# Side-chain replacements in a minibinder against Mesonia arsenate reductase

The site on arsenate reductase from Mesonia posed a problem of mixed chemistry. Small hydrophobic patches lay among carboxylates, lysines and threonines, so a binder had to cover nonpolar surface while giving polar groups partners in place of water. Nothing was assayed: all structures and effects on binding were predicted by a model.

Target sequence: MSILAKNERQLTVFYDSKSELGKKIRVRAEASDLKVLPIDLLQTNLTGTEWAEVAEMLGVTVDKLIDQDHPIFKELYGKDHVDLDENDSIKVLEKNPETLVFPIGVRGQRAVQVKQLSDLNPLFDADTGEIPQP

Starting binder, 94 residues: GEEDRREFRRMLRRGRREFLRELRRRPELGRRVYRAAMRRLTREAGRFLQARFGDLEPEEYRERARPYLEALDAVNVANFYAMKAVERRLRAAQ

Folding the sequences together gives this model.
């Protein structure tokens, strides 16, 4: 069980409501039979611990959640790639959720980054103890 | 209620004491010690919140859990800066 989602009947989606993919992800999630908690990152702040848990469930470091090509990121840090540590990455996402590189879906103990709408699909299947590999 | 909040704070204080003890014992592994402590506290907090609020609808669950998550985060932040202070001392000694 995760602080991000309470059980296997709940699907939590983290998205940017100004993003076209984010809007589509929310619509797709709400079309499912699951109880959806839509987290619009422009309306809801996550704590740093919640961001760390998201990254942990995805199996990535927090910096992998950030789009360093985003205009807001470039304004803050310049055009070159920056090696951000975990704490700095968390601060970036806390202050600038628009820099989230892809929406995220969480169900039970499973999480996916959603680079395209179909990446959400594994979360609609019953938990088999593994998340399908790309 | 208020009793749940007191119990949760006691849990957080125990976790912080254990973290600081291990950090003093293994200062050269400070980042590993911090990450393990953060994971343990986050899992314990998840179990605590599920036991008290797991039957609530998702939005009400999130509303009720919010002050607990903020308290958890404050401890994780404090632990992070304790780890960074140890890191600075080791770097200065080298």
């Amino acid at each position: 069980m995760s602080i991000l989602a309470k059980n296997e009947r709940q699907l939590t989606v983290f998205y940017d409501s100004k993003s076209e993919l984010g809007k589509k992800i929310r619509v797709r999630a709400e079309a499912s039979d699951l109880k959806v908690l839509p987290i619009d990152l422009l309306q809801t702040n996550l704590t740093g611990t919640e961001w760390a848990e998201v990254a942990e469930m995805l199996g990535v470091t927090v910096d992998k959640l950030i789009d360093q090509d985003h205009p807001i990121f470039k304004e803050l840090y310049g055009k070159d790639h920056v090696d951000l540590d975990e704490n700095d990455s968390i601060k970036v996402l806390e202050k600038n959720p628009e820099t989230l590189v892809f929406p995220i879906g969480v169900r039970g103990q499973r999480a996916v980054q959603v680079k395209q709408l179909s990446d959400l699909n594994p979360l609609f299947d019953a938990d088999t103890g593994e998340i399908p590999q790309p | 209620g208020e009793e749940d909040r007191r119990e949760f704070r006691r849990m957080l204080r125990r976790g912080r004491r254990e973290f600081l003890r291990e950090l003093r014992r293994r200062p050269e592994l400070g980042r590993r010690v911090y990450r393990a402590a953060m994971r343990r506290l986050t899992r314990e907090a998840g179990r605590f919140l599920q036991a008290r609020f797991g039957d609530l609808e998702p939005e009400e669950y999130r509303e009720r859990a919010r002050p607990y998550l903020e308290a958890l985060d404050a401890v994780n932040v404090a632990n992070f800066y304790a780890m960074k202070a140890v890191e600075r001392r080791l770097r200065a000694a080298q």

The binder met the target through helix 2, helix 3 and the loop between them. Each variant was made from, and compared with, the best design so far, termed the parent sequence.

## G to H at position 54 and E to F at position 59

Predicted binding after these replacements was greatly reduced. The backbone of binder G54 had hydrogen-bonded to target K6, and binder E59 had grazed target L37. Neither new residue kept a steady contact, and the binder docked differently. The loop may have needed glycine's flexibility, although that replacement was not tested alone.

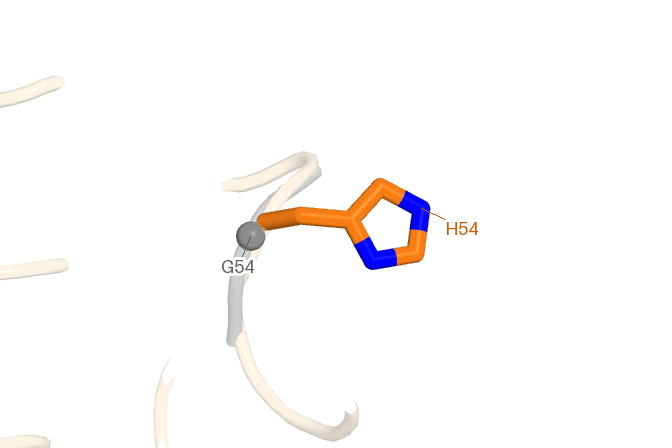
G to H at position 54, with the old binder laid onto the new pose, the old side chain gray and the new orange; no target residue (otherwise blue) is close enough to draw. In every panel, a dashed line is a polar contact in that particular model; the text counts only contacts that most of the models share.

## T to V at position 42 and R to Y at position 62

This pair improved predicted binding and was carried forward. Binder V42 rested against target I3, as threonine had. Binder Y62 exchanged arginine's salt bridge to target E50 for a hydrogen bond and added packing against target L37, I39 and T44. A ring with a polar tip plausibly suited this hydrophobic patch beside a carboxylate. The gain came despite binder M38 losing contact with target A52.

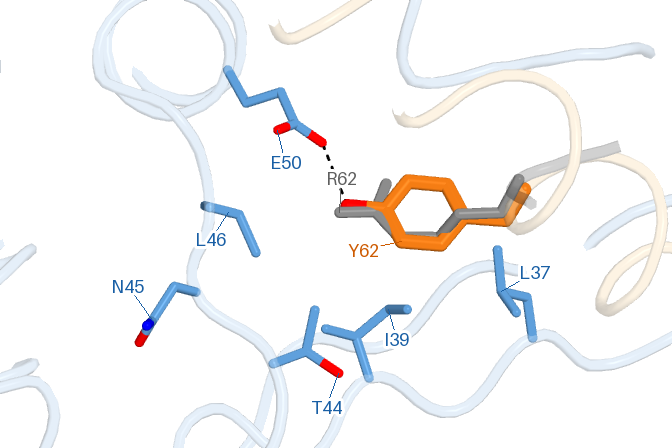
R to Y at position 62, with target L37, I39, T44 and E50.

## A to V at position 45 and Y to W at position 61

When these replacements were modeled, the complex was strongly destabilized, and the parent sequence was kept. Binder A45 had lightly touched target I3, and binder Y61 had lain against target K6. Both side chains grew, so crowding was possible, but the variant could not be placed reliably enough to show it.

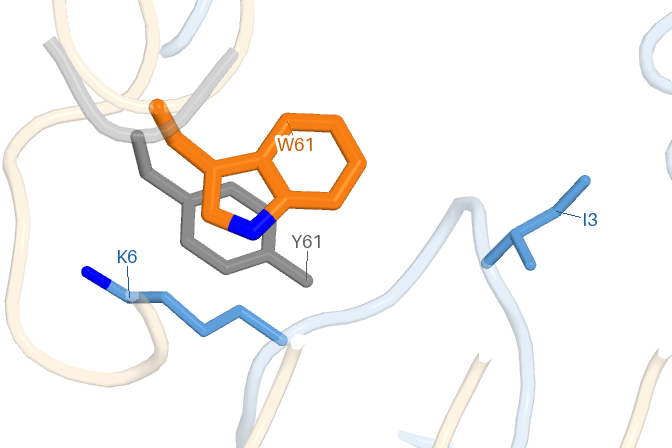
Y to W at position 61, laid onto the parent's pose, with target I3 and K6.

## Q to D at position 50 and D to S at position 73

Computed binding fell sharply after these replacements. Binder Q50 had contacted target K6. Binder D73 had packed against target T47 and T49, hydrogen-bonding to the backbone of G48 and T49 and to the T49 side chain. The shorter, neutral serine probably could not reproduce this network, though no dependable pose emerged and D50 may have contributed.

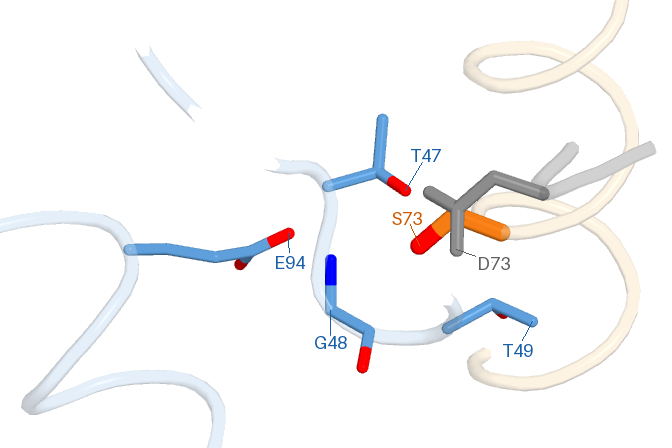
D to S at position 73, with target T47, G48, T49 and E94.

## E to I at position 59 and Y to I at position 62

The two isoleucines greatly weakened predicted binding. Binder E59 had only skimmed target V36, L37 and P38, whereas binder Y62 had covered target L37, I39 and T44 and hydrogen-bonded to E50. Losing tyrosine's reach and hydroxyl therefore seemed the likelier cause, but the variant's placement was too uncertain to confirm this.

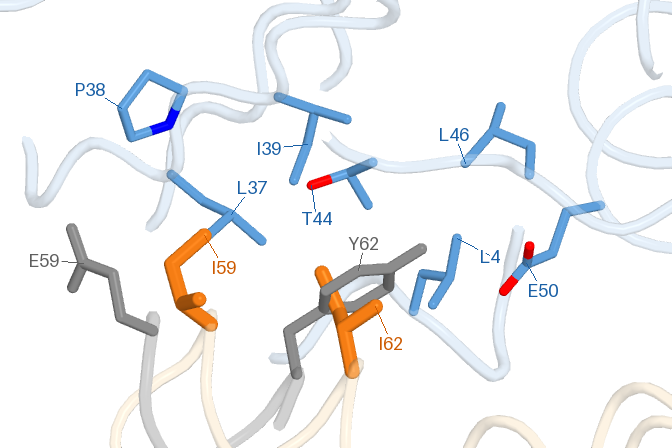
Y to I at position 62 and E to I at position 59, with target L37, P38, I39, T44 and E50.

## E to K at position 70 and N to R at position 76

With these replacements the modeled complex was stabilized, and the variant became the parent sequence. Binder position 70 remained marginal, just reaching target T47. Binder N76 had hydrogen-bonded to target T49; the longer R76 lay along target G48 and T49, forming a salt bridge with E86 and a hydrogen bond with N87. Binder Y62 and L69 also gained packing against target E50, and binder D73 against target G48. The contacts pointed to arginine, although both replacements made the binder more positive near an acidic surface.

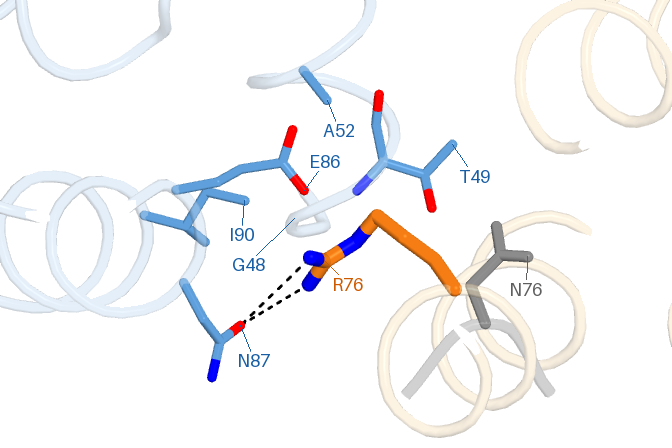
N to R at position 76, with target G48, T49, E86 and N87.

## V to L at position 42 and Y to D at position 61

Binding was predicted to be much poorer after this pair. Binder L42 gave up valine's packing against target I3 for glancing contacts with target L4, T49 and E53. Binder D61 found no steady partner, although tyrosine had lain against target K6, and the backbone of binder G54 and L56 also released that lysine. An opposite charge was evidently not enough to produce a salt bridge.

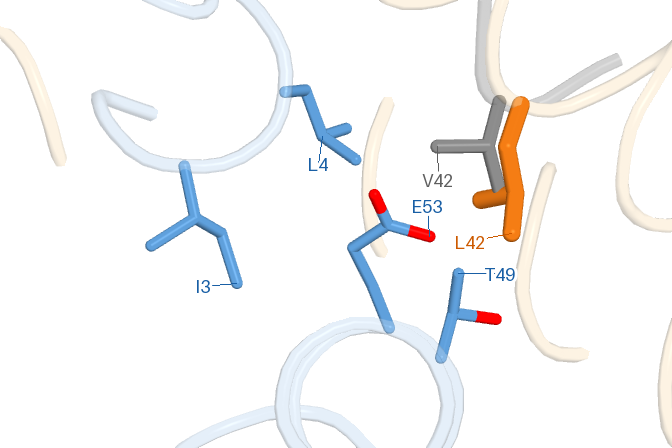
V to L at position 42, with target I3, L4, T49 and E53.

## Y to M at position 34 and L to F at position 72

These replacements weakened computed binding. Binder Y34 had packed against and hydrogen-bonded to target E86, while methionine, lacking a donor, made no lasting contact. Binder F72 met target T49 just as leucine had, so its bulk brought no new partner. Binder V42 also lost target I3, and binder G54 its bond to target K6.

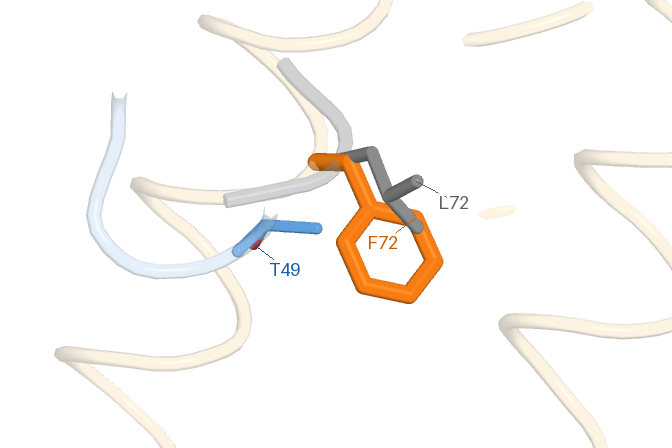
L to F at position 72, with target T49.

## Y to H at position 34 and P to L at position 58

When this pair was modeled, the complex was destabilized. Binder H34 did not maintain tyrosine's contacts with target E86. Binder L58 kept target Q10 and L37 but traded K35 for A5. Binder G54, L56 and Y61 all disengaged from target K6. New hydrogen bonds from binder Q50 and Y61 to the backbone of target S2 and I3 apparently did not compensate.

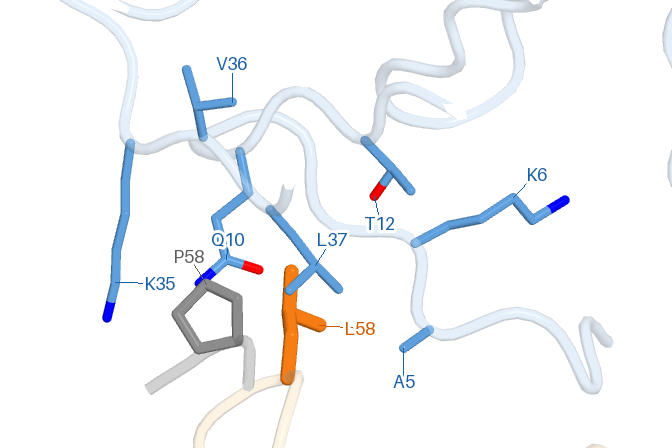
P to L at position 58, with target A5, Q10, K35 and L37.

## L to M at position 56 and Y to D at position 62

Predicted binding was reduced after these replacements. Binder M56 had no stable contact, and the loop's backbone bonds to target K6 disappeared. Binder D62 lost tyrosine's packing against target L37, I39 and E50 and put a negative charge near E50, probably turning a hydrogen bond into repulsion.

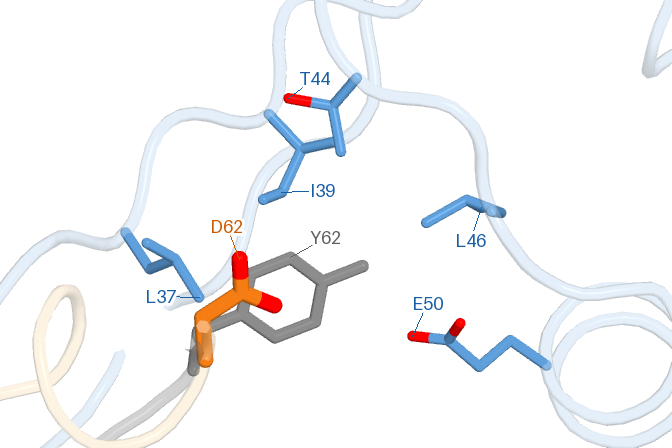
Y to D at position 62, with target L37, I39 and E50.

## L to Q at position 56 and R to W at position 66

This combination severely weakened predicted binding. Binder R66 had formed a salt bridge with target E50 and a hydrogen bond to the backbone of target N45. The variant settled into another pose, with binder W66 against target K24 and V27 and binder Q56 detached from target K6. Removing the cation may have helped unseat the original arrangement.

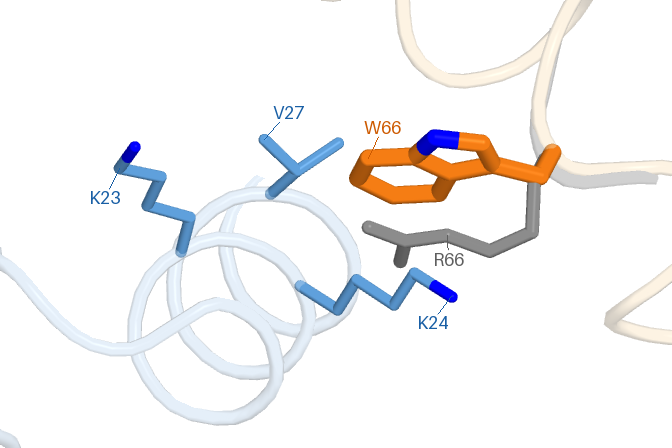
R to W at position 66, with the old binder laid onto the new pose and target K23, K24 and V27.

## P to R at position 58 and Y to E at position 81

Modeling these replacements gave a less stable complex. Binder P58 had fitted against target Q10, K35 and L37; arginine retained only L37 and hydrogen-bonded to the backbone of target V36. Binder E81 preserved the hydrogen bond to target N87. Binder Y61 lost target K6 and binder Y62 lost target E50, suggesting that the compact proline had helped seat the start of helix 3.

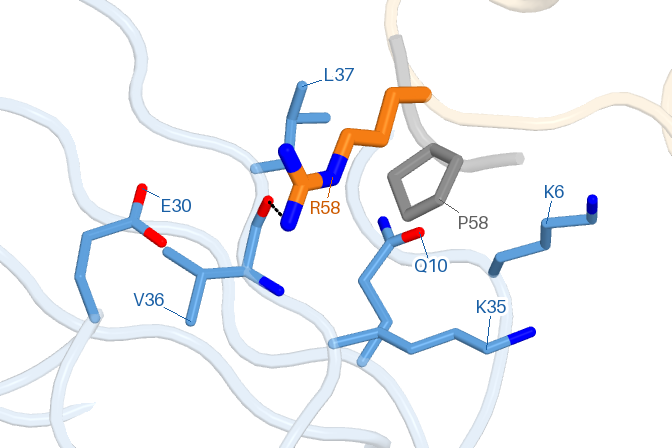
P to R at position 58, with target Q10, K35, V36 and L37.

## Q to H at position 50 and E to I at position 57

Expected binding dropped steeply after this pair. Binder Q50 had rested against target M1, and binder E57 had formed a salt bridge with target K35. Isoleucine could not supply that charge pairing, a plausible cause, but the variant had no trustworthy pose from which to read new contacts.

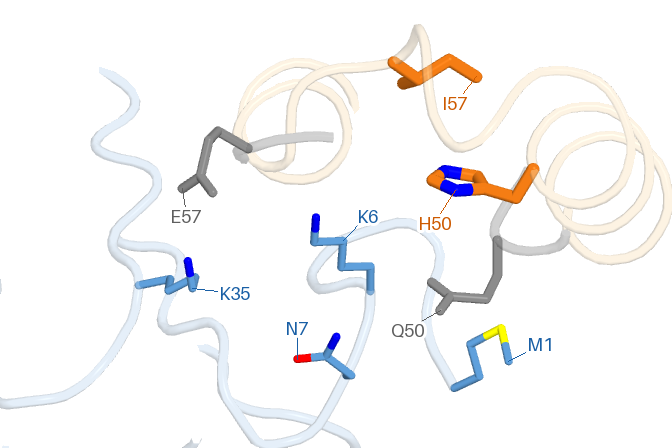
Q to H at position 50 and E to I at position 57, laid onto the parent's pose, with target M1, K6, N7 and K35.

## D to S at position 73 and F to D at position 80

These replacements greatly weakened computed binding. Binder S73 kept contact with target T47 and the backbone of G48 but lost T49. Binder F80 had covered target D85, E86 and N87; aspartate engaged only N87 and brought like charge near D85. The pose shifted, separating binder V42 from target I3 and the loop from target K6. This second large loss with serine at position 73 suggested that D73 mattered, without isolating it.

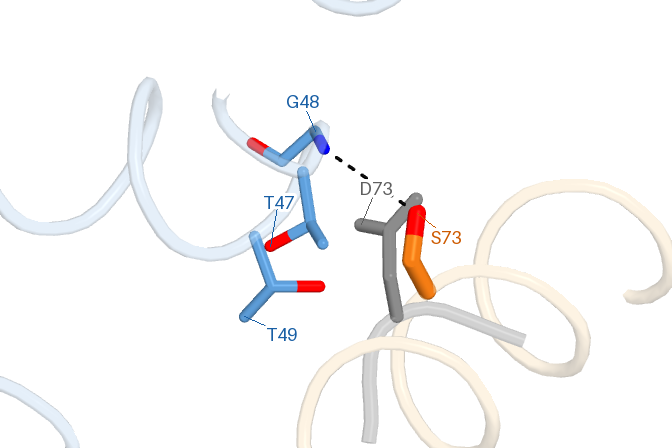
D to S at position 73, with target T47, G48 and T49.

## Y to Q at position 61 and F to W at position 80

When these replacements were modeled, the complex was stabilized, and both entered the parent sequence. Binder Q61 hydrogen-bonded to target K6, where tyrosine had only packed, and binder W80 spread a larger ring over target D85, E86 and N87. Either could explain the gain. Binder R35 also gained a salt bridge with target E86, and binder L72 reached target I3, while binder L69 left target E50. The loop's backbone bonds to target K6 were lost, so they were dispensable here.

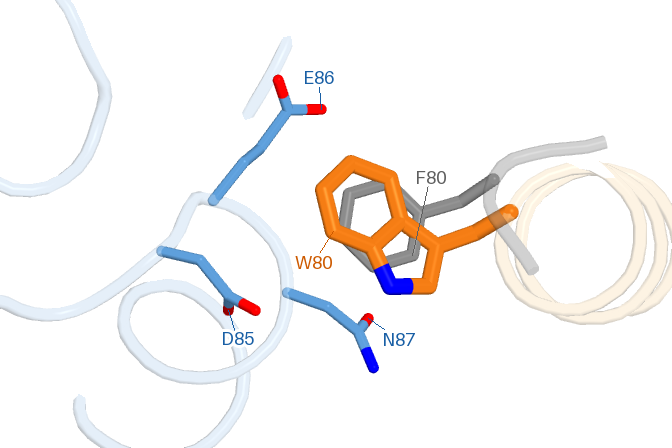
F to W at position 80, with target D85, E86 and N87.

## R to N at position 35 and L to M at position 69

Predicted binding after this pair was essentially unchanged, and the parent sequence was retained. Binder N35 lost the salt bridge to target E86, but binder R31 took it over, possibly cushioning the loss. Binder M69 kept leucine's contact with target I3 and added target E50, with no evident net benefit.

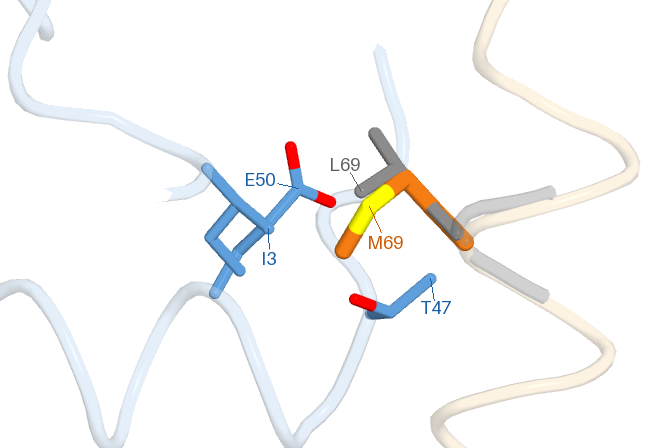
L to M at position 69, with target I3, T47 and E50.

## The resulting design and the site's preferences

The best design carried V42, Q61, Y62, K70, R76 and W80, and was predicted to bind far better than the starting binder.

Final sequence: GEEDRREFRRMLRRGRREFLRELRRRPELGRRVYRAAMRRLVREAGRFLQARFGDLEPEEQYERARPYLKALDAVRVANWYAMKAVERRLRAAQ

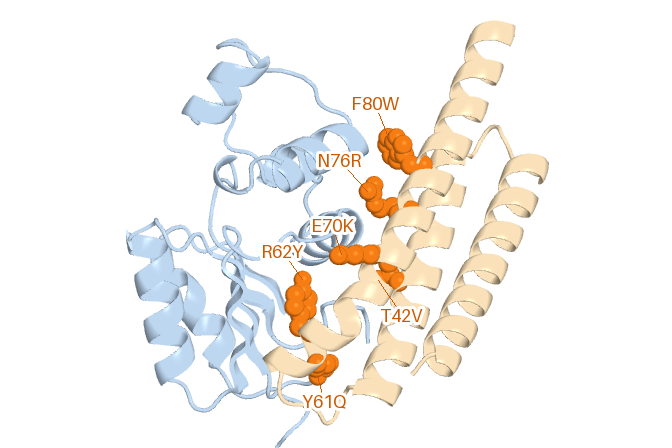
The whole final complex, with the target pale blue, the binder pale orange and side chains that differ from the start as orange spheres.

Because replacements came in pairs, preferences at single positions remained inferences. The predictions favored an interface carried mainly by binder helix 3, with side chains that combined packing and polar bonding. These included tyrosine at 62 for target L37, I39 and E50, aspartate at 73 for target G48 and T49, and arginine at 76 reaching along target T49 to N87. A large aromatic at 80 suited target D85 to N87, proline at 58 suited target Q10, K35 and L37, and a neutral amide at 61 suited target K6. Outside that helix, the favored binder had a compact hydrophobic residue at 42 for target I3, an acid at 57 for target K35, and arginines facing target E56 and E86.

The predictions disfavored variants that put acids at binder positions 62 or 80, beside target carboxylates, or that shortened D73, removed the charge of E57 or R66, or replaced Y34, G54, L56 or P58 in the binder. Added bulk alone was no reliable guide: larger side chains were favored where they preserved the pose and matched the target groups within reach.